Side-chain swaps in a minibinder against a Linum lipid-transfer protein

The surface this binder covers is a mostly helical patch on a non-specific lipid-transfer protein from Linum, the flax genus. Leucines and prolines make up much of it, along with a tyrosine and a few polar side chains. The binder, a helical protein of 93 residues, meets the patch with its second and fourth helices.

Target sequence: MNAIATVFMVALIAMGSSSTTTLVNAQLAAVTCPGALLQLLPCLPFLTKQVASPPAQCCSNVKLLNDEANTAAIRQQLCKCFKPAAITYKVDPAVAKALPGLCRVNVPVPIDPKIDCNTIS

Starting binder sequence: DKILTKEQKEEFIKKLDEIEEEADKKGIKEKIKFAVEDLKNQIRETDSKEKLIDALNKNLRAIKKVLKQNPVDEDELVKRLADTVLFLAKFAQ

Folding the sequences together gives this model.
Amino acid sequence: MNAIATVFMVALIAMGSSSTTTLVNAQLAAVTCPGALLQLLPCLPFLTKQVASPPAQCCSNVKLLNDEANTAAIRQQLCKCFKPAAITYKVDPAVAKALPGLCRVNVPVPIDPKIDCNTIS
Amino acid sequence: DKILTKEQKEEFIKKLDEIEEEADKKGIKEKIKFAVEDLKNQIRETDSKEKLIDALNKNLRAIKKVLKQNPVDEDELVKRLADTVLFLAKFAQ
């Protein structure tokens, strides 16, 4: 990004409201594996069958993450992040597959320990 | 067994505020703000028993310890926040 484009992006953020700044930060958080896992923490009690339904914050964060995962490359990277995490935290595969439908989100990145992440488009 | 009092819940909320403040000093507040808000809400609504106070304090101290690292081990931060979320979900009922 050249210096002119950098100044323009900073000016847009400065002119925007806190909501604009929040949207940019949410997109950056979804790019990294720790950031994406932190966003999904409210879902973890549901994903591990500690609660019967996903909390409202879980569904809100799933929607945000789904909007951030807007390229196949990002979706494959998140899949490679979520797959070992699902094993580590003993996420229930059936519950994880049900999560998008319960949150009314069309998820391009499944939370499934058995998925081949390179097949995600 | 006795459930957490309003004052005990407020003390844990204050500790979560301190955790957010420490994360802010490390430039990672935005990364954990949703997880911290979820923990605060779970504490406000929990019927968790007083016998679990020591375990919850131990979890919060572990999070604070990770946040004092330089650089912060973000994978460990995820682990400690996840442990706390699962603890509240499992033992608060």
């Amino acid at each position: 990004m050249n210096a002119i484009a950098t100044v323009f992006m900073v000016a847009l953020i400065a002119m925007g409201s806190s909501s604009t700044t929040t949207l940019v930060n949410a997109q950056l958080a979804a790019v990294t594996c720790p950031g994406a896992l932190l966003q999904l923490l409210p879902c973890l009690p549901f994903l591990t069958k500690q609660v019967a339904s996903p909390p409202a914050q879980c569904c809100s964060n799933v929607k945000l993450l789904n909007d951030e995962a807007n390229t196949a490359a990002i979706r494959q990277q998140l899949c490679k992040c979520f797959k070992p995490a699902a094993i580590t935290y003993k996420v229930d595969p059936a519950v994880a597959k049900a999560l998008p439908g319960l949150c009314r989100v069309n998820v391009p990145v499944p939370i499934d320990p058995k998925i081949d992440c390179n097949t995600i488009s | 067994d006795k459930i957490l009092t309003k004052e005990q819940k407020e003390e844990f909320i204050k500790k979560l505020d301190e955790i957010e403040e420490e994360a802010d000093k490390k430039g990672i507040k935005e990364k954990i703000k949703f997880a911290v808000e979820d923990l605060k809400n779970q504490i406000r609504e929990t019927d968790s028993k007083e016998k679990l106070i020591d375990a919850l304090n131990k979890n919060l101290r572990a999070i604070k310890k990770v946040l004092k690292q330089n650089p912060v081990d973000e994978d460990e931060l995820v682990k400690r926040l996840a442990d706390t979320v699962l603890f509240l979900a499992k033992f608060a009922q």

All structures here, and all gains, losses and ties in binding, are computed rather than measured. Each round makes its swaps in the incumbent, the best design so far.

1. The first round is F34A/A35E, both in binder helix 2, where Phe34 rests on target Asn61 and Ala35 on target Leu41. As long as this pair is included, the binder is predicted to fall far short of the incumbent. The variant has no reliable placement on the target. Removing a broad ring and bringing a charge up to a leucine could each be costly, but their effects cannot be separated.

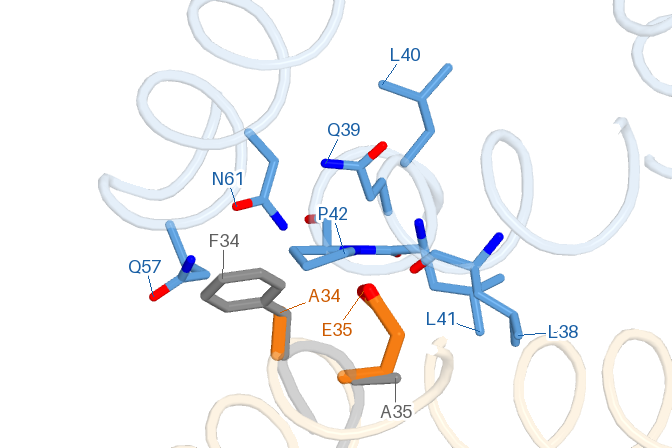
F34A/A35E laid onto the earlier pose, with old side chains gray, new ones orange and target residues, including Leu41, Gln57 and Asn61, blue. Only one of the repeated predictions is pictured each time, with dashes for its possible hydrogen bonds; the discussion ignores those that don't recur across predictions.

2. In E30D/V78I, binder Glu30 has no steady target contact, while Val78 in helix 4 sits among target Pro34, Leu37 and Leu38. Predicted binding by the variant trails that of the incumbent by a wide margin. No dependable complex emerges. Isoleucine is only one carbon larger than valine, so the site may be very snug, although aspartate, a poorer helix former than glutamate, could also unsettle helix 2.

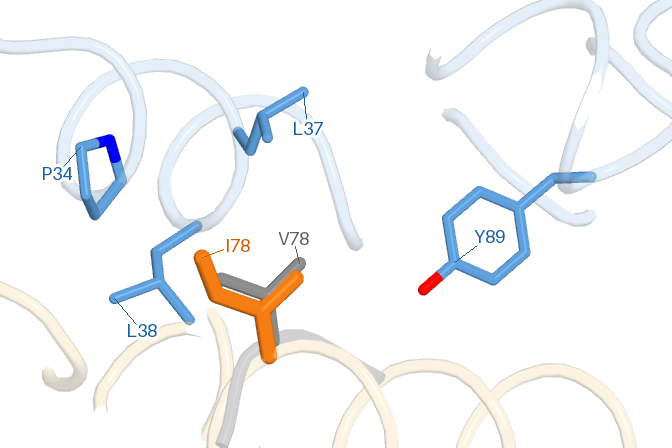
V78I beside target Pro34, Leu37, Leu38 and Tyr89.

3. A82V/A89G changes two alanines of binder helix 4: Ala82 lies against target Tyr89, and Ala89 against target Pro45 and Gln50. Set against the incumbent, the variant is a far weaker binder in the prediction. Its contacts cannot be assigned with confidence. A branched valine may crowd the tyrosine, while glycine gives up a methyl group and tends to loosen a helix.

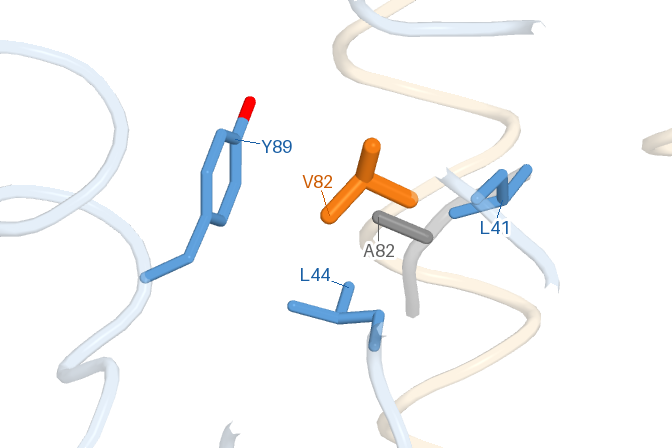
A82V with target Leu41, Leu44 and Tyr89.

4. F34T/A82M replaces the binder's Phe34, which touches target Asn61, and Ala82, which touches target Tyr89. The computed verdict is greatly reduced binding. The variant finds no convincing position. Threonine probably cannot cover the area of a phenyl ring, and methionine, though flexible, may need more room than the alanine site offers.

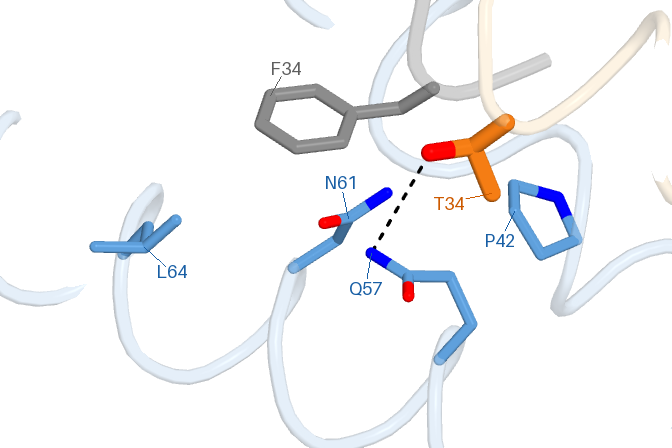
F34T near target Pro42, Gln57, Asn61 and Leu64.

5. V78L/K90L puts two leucines into binder helix 4, where Val78 meets target Pro34, Leu37 and Leu38, and Lys90 only grazes target Gln50. These swaps are predicted to weaken binding sharply. No trustworthy arrangement results. As with isoleucine in round 2, leucine keeps position 78 nonpolar, which suggests that size and shape matter there too, though losing the lysine may contribute.

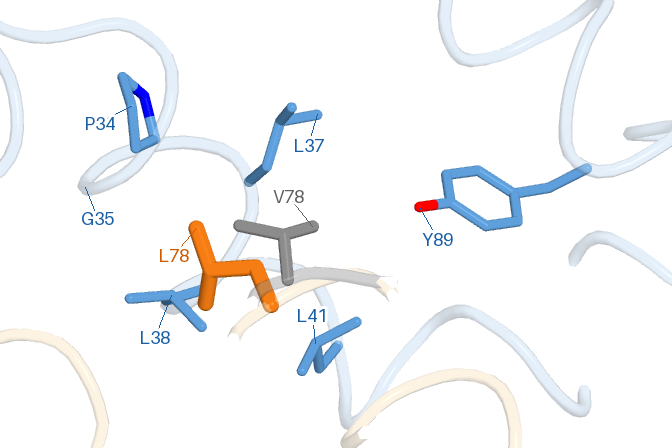
V78L laid onto the earlier pose, with target Pro34, Leu37 and Leu38 among the residues shown.

6. F34V/V78K alters both contact helices of the binder, taking Phe34 from target Asn61 and Val78 from target Pro34, Leu37 and Leu38. The variant's predicted affinity is far lower than the incumbent's. How it would sit is uncertain. Lysine would bring a long, charged chain into a nonpolar cluster, a likely penalty on top of any from the missing ring.

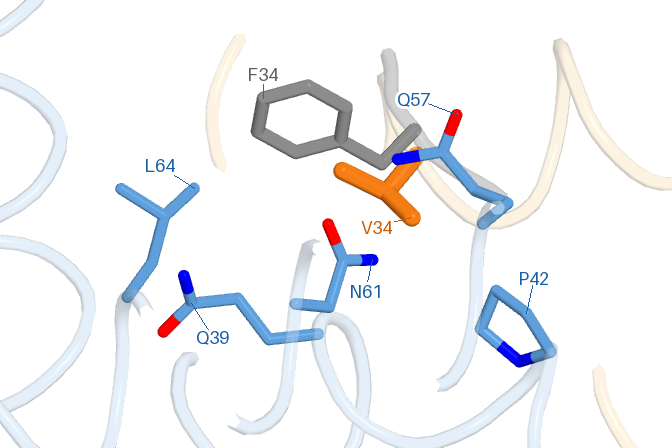
F34V laid onto the earlier pose, near target Gln39, Pro42, Gln57, Asn61 and Leu64.

7. In K33A/L81K, binder Lys33 makes no lasting contact, whereas Leu81 in helix 4 leans on target Leu41. With these swaps included, the binder is expected to underperform the incumbent badly. The model settles on no clear complex. L81K is the likelier cause, since it exchanges a leucine pairing for a charge that is costly to shield from water.

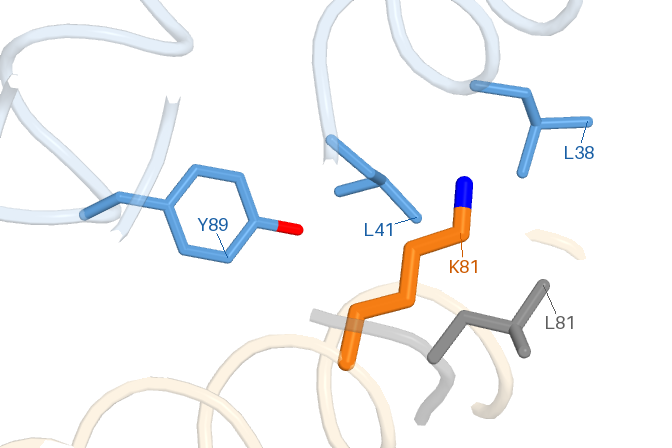
L81K laid onto the earlier pose, facing target Leu38, Leu41 and Tyr89.

8. A35G/A89E shrinks binder Ala35, next to target Leu41, and enlarges binder Ala89, next to target Pro45 and Gln50. Modelled binding falls far behind that of the incumbent. There are no reliable new contacts to inspect. Glycine may cost helix 2 both packing and stability, and glutamate may be too long or too charged to lie beside the proline.

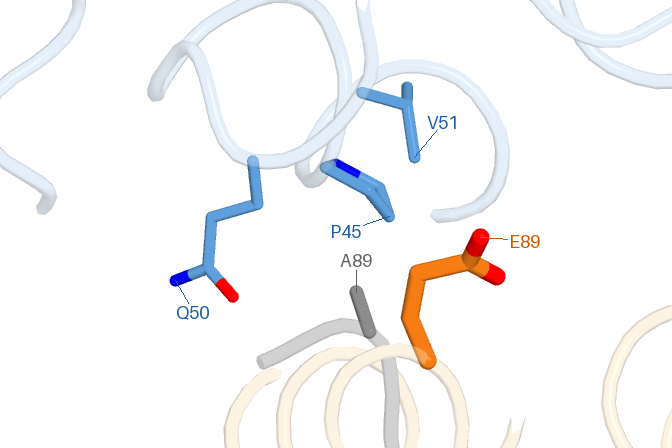
A89E with target Pro45, Gln50 and Val51.

9. A35I/A82Y adds bulk at binder Ala35 and Ala82, which touch target Leu41 and Tyr89 respectively. Compared with the incumbent, this variant is computed to be a much weaker binder. It cannot be placed with confidence. The alanines plausibly let the helices approach the target closely, so larger side chains could hold the surfaces apart.

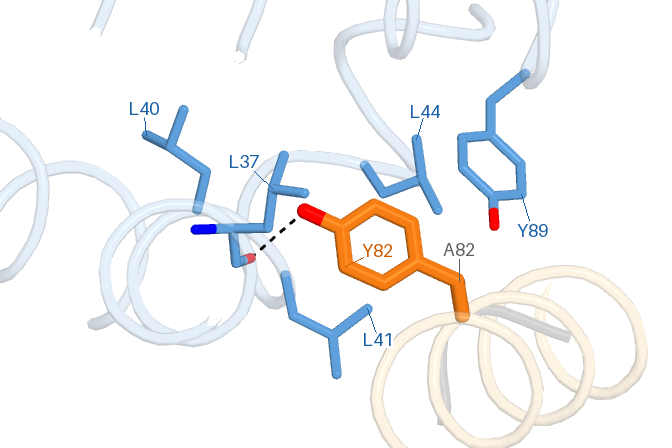
A82Y among target Leu37, Leu40, Leu41, Leu44 and Tyr89.

10. V78R/A89V acts on binder helix 4, at Val78, which contacts target Pro34, Leu37 and Leu38, and at Ala89, which contacts target Pro45 and Gln50. The verdict is a large predicted loss of binding, and the starting design remains the incumbent. The bound arrangement is again unresolved. Arginine seems ill suited to a compact nonpolar site, and valine may add crowding at position 89.

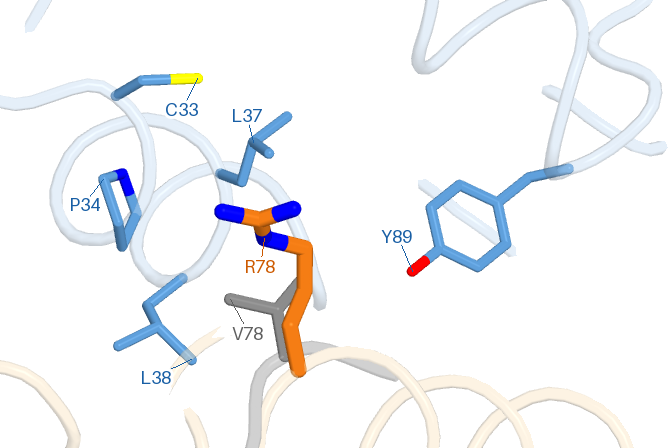
V78R laid onto the earlier pose, with target Cys33, Pro34, Leu37, Leu38 and Tyr89.

11. In D38N/F91Q, binder Asp38 in helix 2 lies against target Pro42, and Phe91 in helix 4 has no steady partner on the target. The pair is predicted to strengthen binding, and both swaps enter the incumbent. Binder Asn38 keeps the proline contact. Elsewhere, binder Lys90 settles against target Gln50 and binder Leu81 loses target Leu41. A neutral amide may be easier to hold against proline than a carboxylate, while Gln91, still out of contact, could help the binder's own surface. Neither swap can take sole credit.

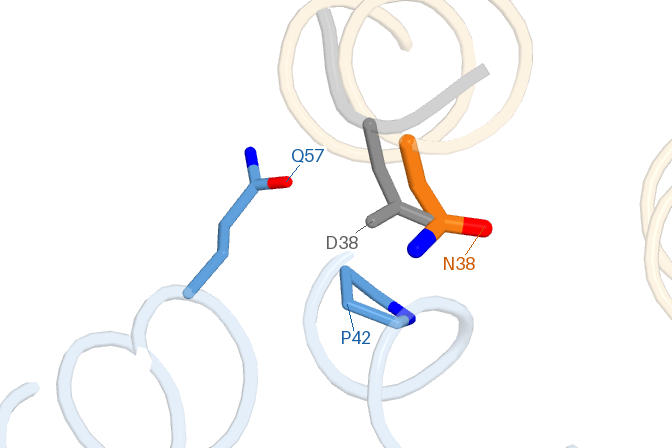
D38N beside target Pro42 and Gln57.

12. Next comes F34V/E74D. In the incumbent, Phe34 touches target Asn61 and makes a backbone hydrogen bond to target Gln57, while Glu74 in helix 4 lies on target Pro34. Predicted affinity for the target is much lower than the incumbent's. Binder Val34 has no steady contact, Asp74 only brushes the proline, and the whole binder shifts. Its Ile32, Ala35 and Asn38 lose target Leu38, Leu41 and Pro42, while its Asn57, Leu60 and Lys64 pick up target Pro42, Leu41 and Gln39. Together with the earlier swaps at position 34, this suggests that the ring helps hold helix 2 in place.

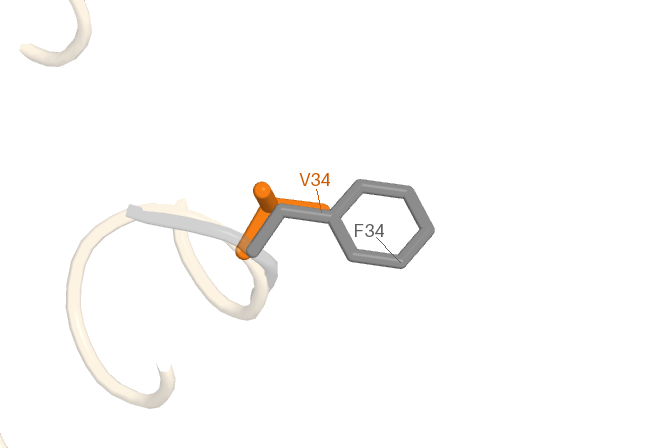
F34V with the old binder laid onto the new pose, and no target residue near enough to be drawn.

13. E74R/L86A reverses the charge of binder Glu74, beside target Pro34, and trims Leu86, which reaches from helix 4 to target Leu44 and Thr48. As long as it carries both swaps, the binder is expected to do far worse than the incumbent. No credible placement is found. Alanine probably leaves a gap where leucine made contact, and arginine may fit poorly by the proline.

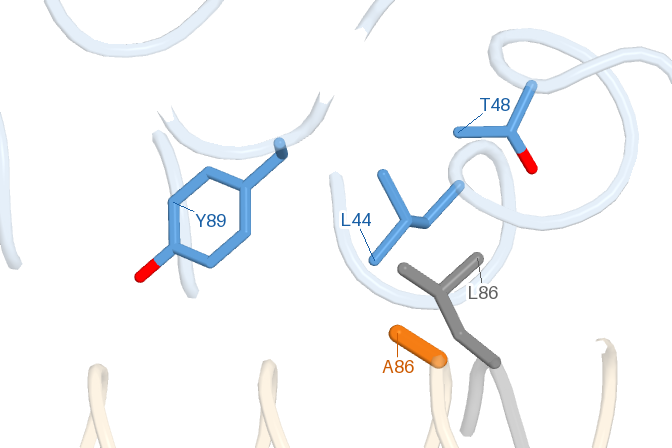
L86A with target Leu44, Thr48 and Tyr89.

14. K79R/V85S also concerns binder helix 4, where Lys79 just skims target Tyr89 and Val85 presses on target Pro45. Computed binding lags far behind the incumbent's. The variant's contacts remain uncertain. Since K79R preserves the charge at a marginal contact, suspicion falls mainly on serine, which offers the proline little nonpolar surface.

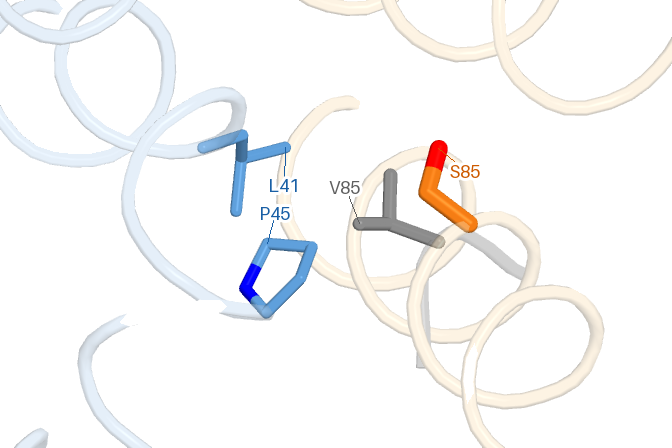
V85S laid onto the earlier pose, next to target Leu41 and Pro45.

15. In N41K/Q93H, binder Asn41 in helix 2 lightly touches target Gln57, and the binder's terminal Gln93 lies against target Gln50 and hydrogen bonds to its backbone. The variant is predicted to be about equivalent to the incumbent, so neither swap is kept. Binder Lys41 makes no steady contact, and His93 stays against Gln50 without the hydrogen bond. That bond may be worth little, as is common where water can compete.

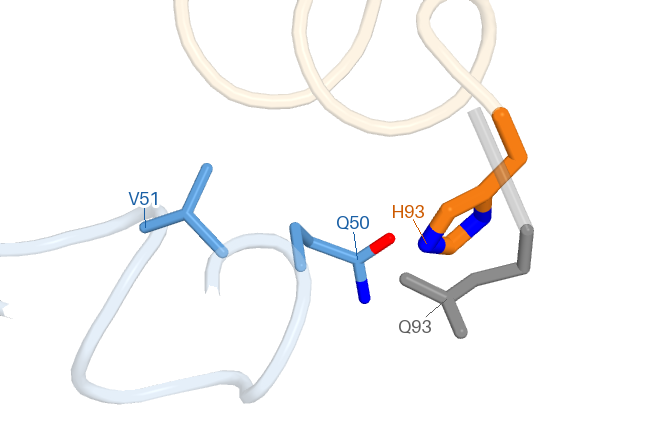
Q93H beside target Gln50 and Val51.

16. L52E/A89S changes binder Leu52, in helix 3 and without steady target contact, and Ala89, which meets target Pro45 and Gln50. The computed verdict is improved binding, and both swaps are carried forward. Binder Ser89 keeps the same partners, Glu52 gains none, and Lys90 loses its contact with target Gln50. The contacts do not explain the gain, though serine evidently fits where alanine did.

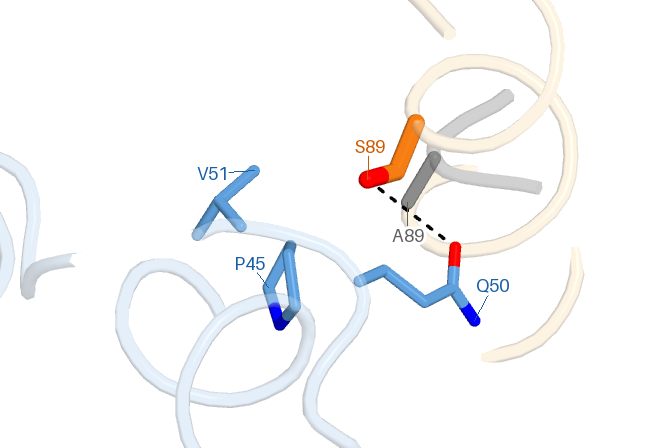
A89S with target Pro45, Gln50 and Val51.

17. In K31L/L81F, binder Lys31 in helix 2 has only glancing contact with target Thr32 and Leu38, and binder Leu81 now rests on target Leu38. These swaps are predicted to strengthen binding, and the variant becomes the incumbent. Binder Leu31 covers target Pro34 and Leu38, while Phe81 spans target Leu38 and Leu41. Binder Ala35 also gains target Leu38, binder Val85 gains target Leu41, and binder Asn41 hydrogen bonds to target Gln57. Fuller burial of the nonpolar patch is the likely reason, with the share of each swap unknown.

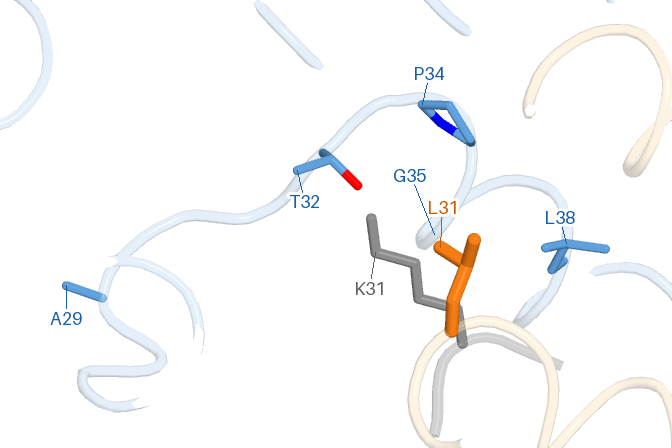
K31L near target Ala29, Thr32, Pro34, Gly35 and Leu38.

The best design overall carries K31L/D38N/L52E/L81F/A89S/F91Q. It is predicted to bind far better than the starting design, and its interface is modelled with confidence.

Final binder sequence: DKILTKEQKEEFIKKLDEIEEEADKKGIKELIKFAVENLKNQIRETDSKEKEIDALNKNLRAIKKVLKQNPVDEDELVKRFADTVLFLSKQAQ

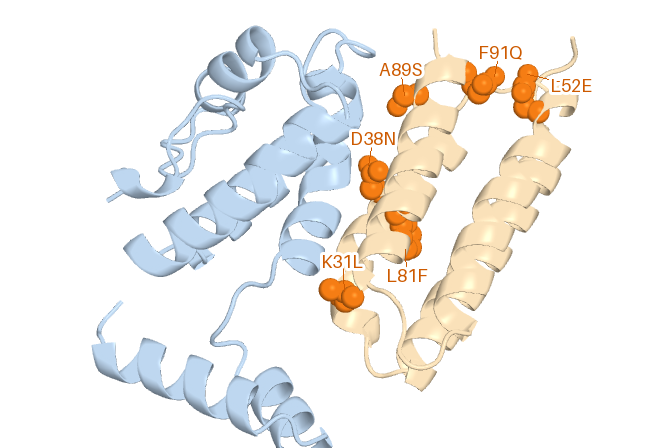
The whole final complex, with the target pale blue, the binder pale orange and side chains that differ from the start as orange spheres.

What the predictions favor on this target is closely fitted nonpolar cover for its prolines and leucines. The binder's Leu31, Val78 and Phe81 together cover target Pro34, Leu37, Leu38 and Leu41, and its Val85 and Leu86 extend the cover to target Pro45 and Leu44. The favored binder also keeps an aromatic ring at position 34, which in the final model touches target Gln39 and Leu64, and small residues at the apparently tight spots: alanine at 35 and 82, and serine or alanine at 89.

Around this core, the predictions favor polar binder residues: Asn38 against target Pro42 and Gln57, and Glu74 beside target Pro34. The hydrogen bonds from binder Asn41 and Gln93 appear less important than the packing. The changes to avoid in the binder are charges at 35, 78 or 81, anything larger than valine at 78, extra bulk at 35, 82 or 89, glycine at 35 or 89, and smaller side chains at 34, 85 or 86. Because the swaps come in pairs, each of these preferences is an inference, firmest where several different swaps at one position point the same way.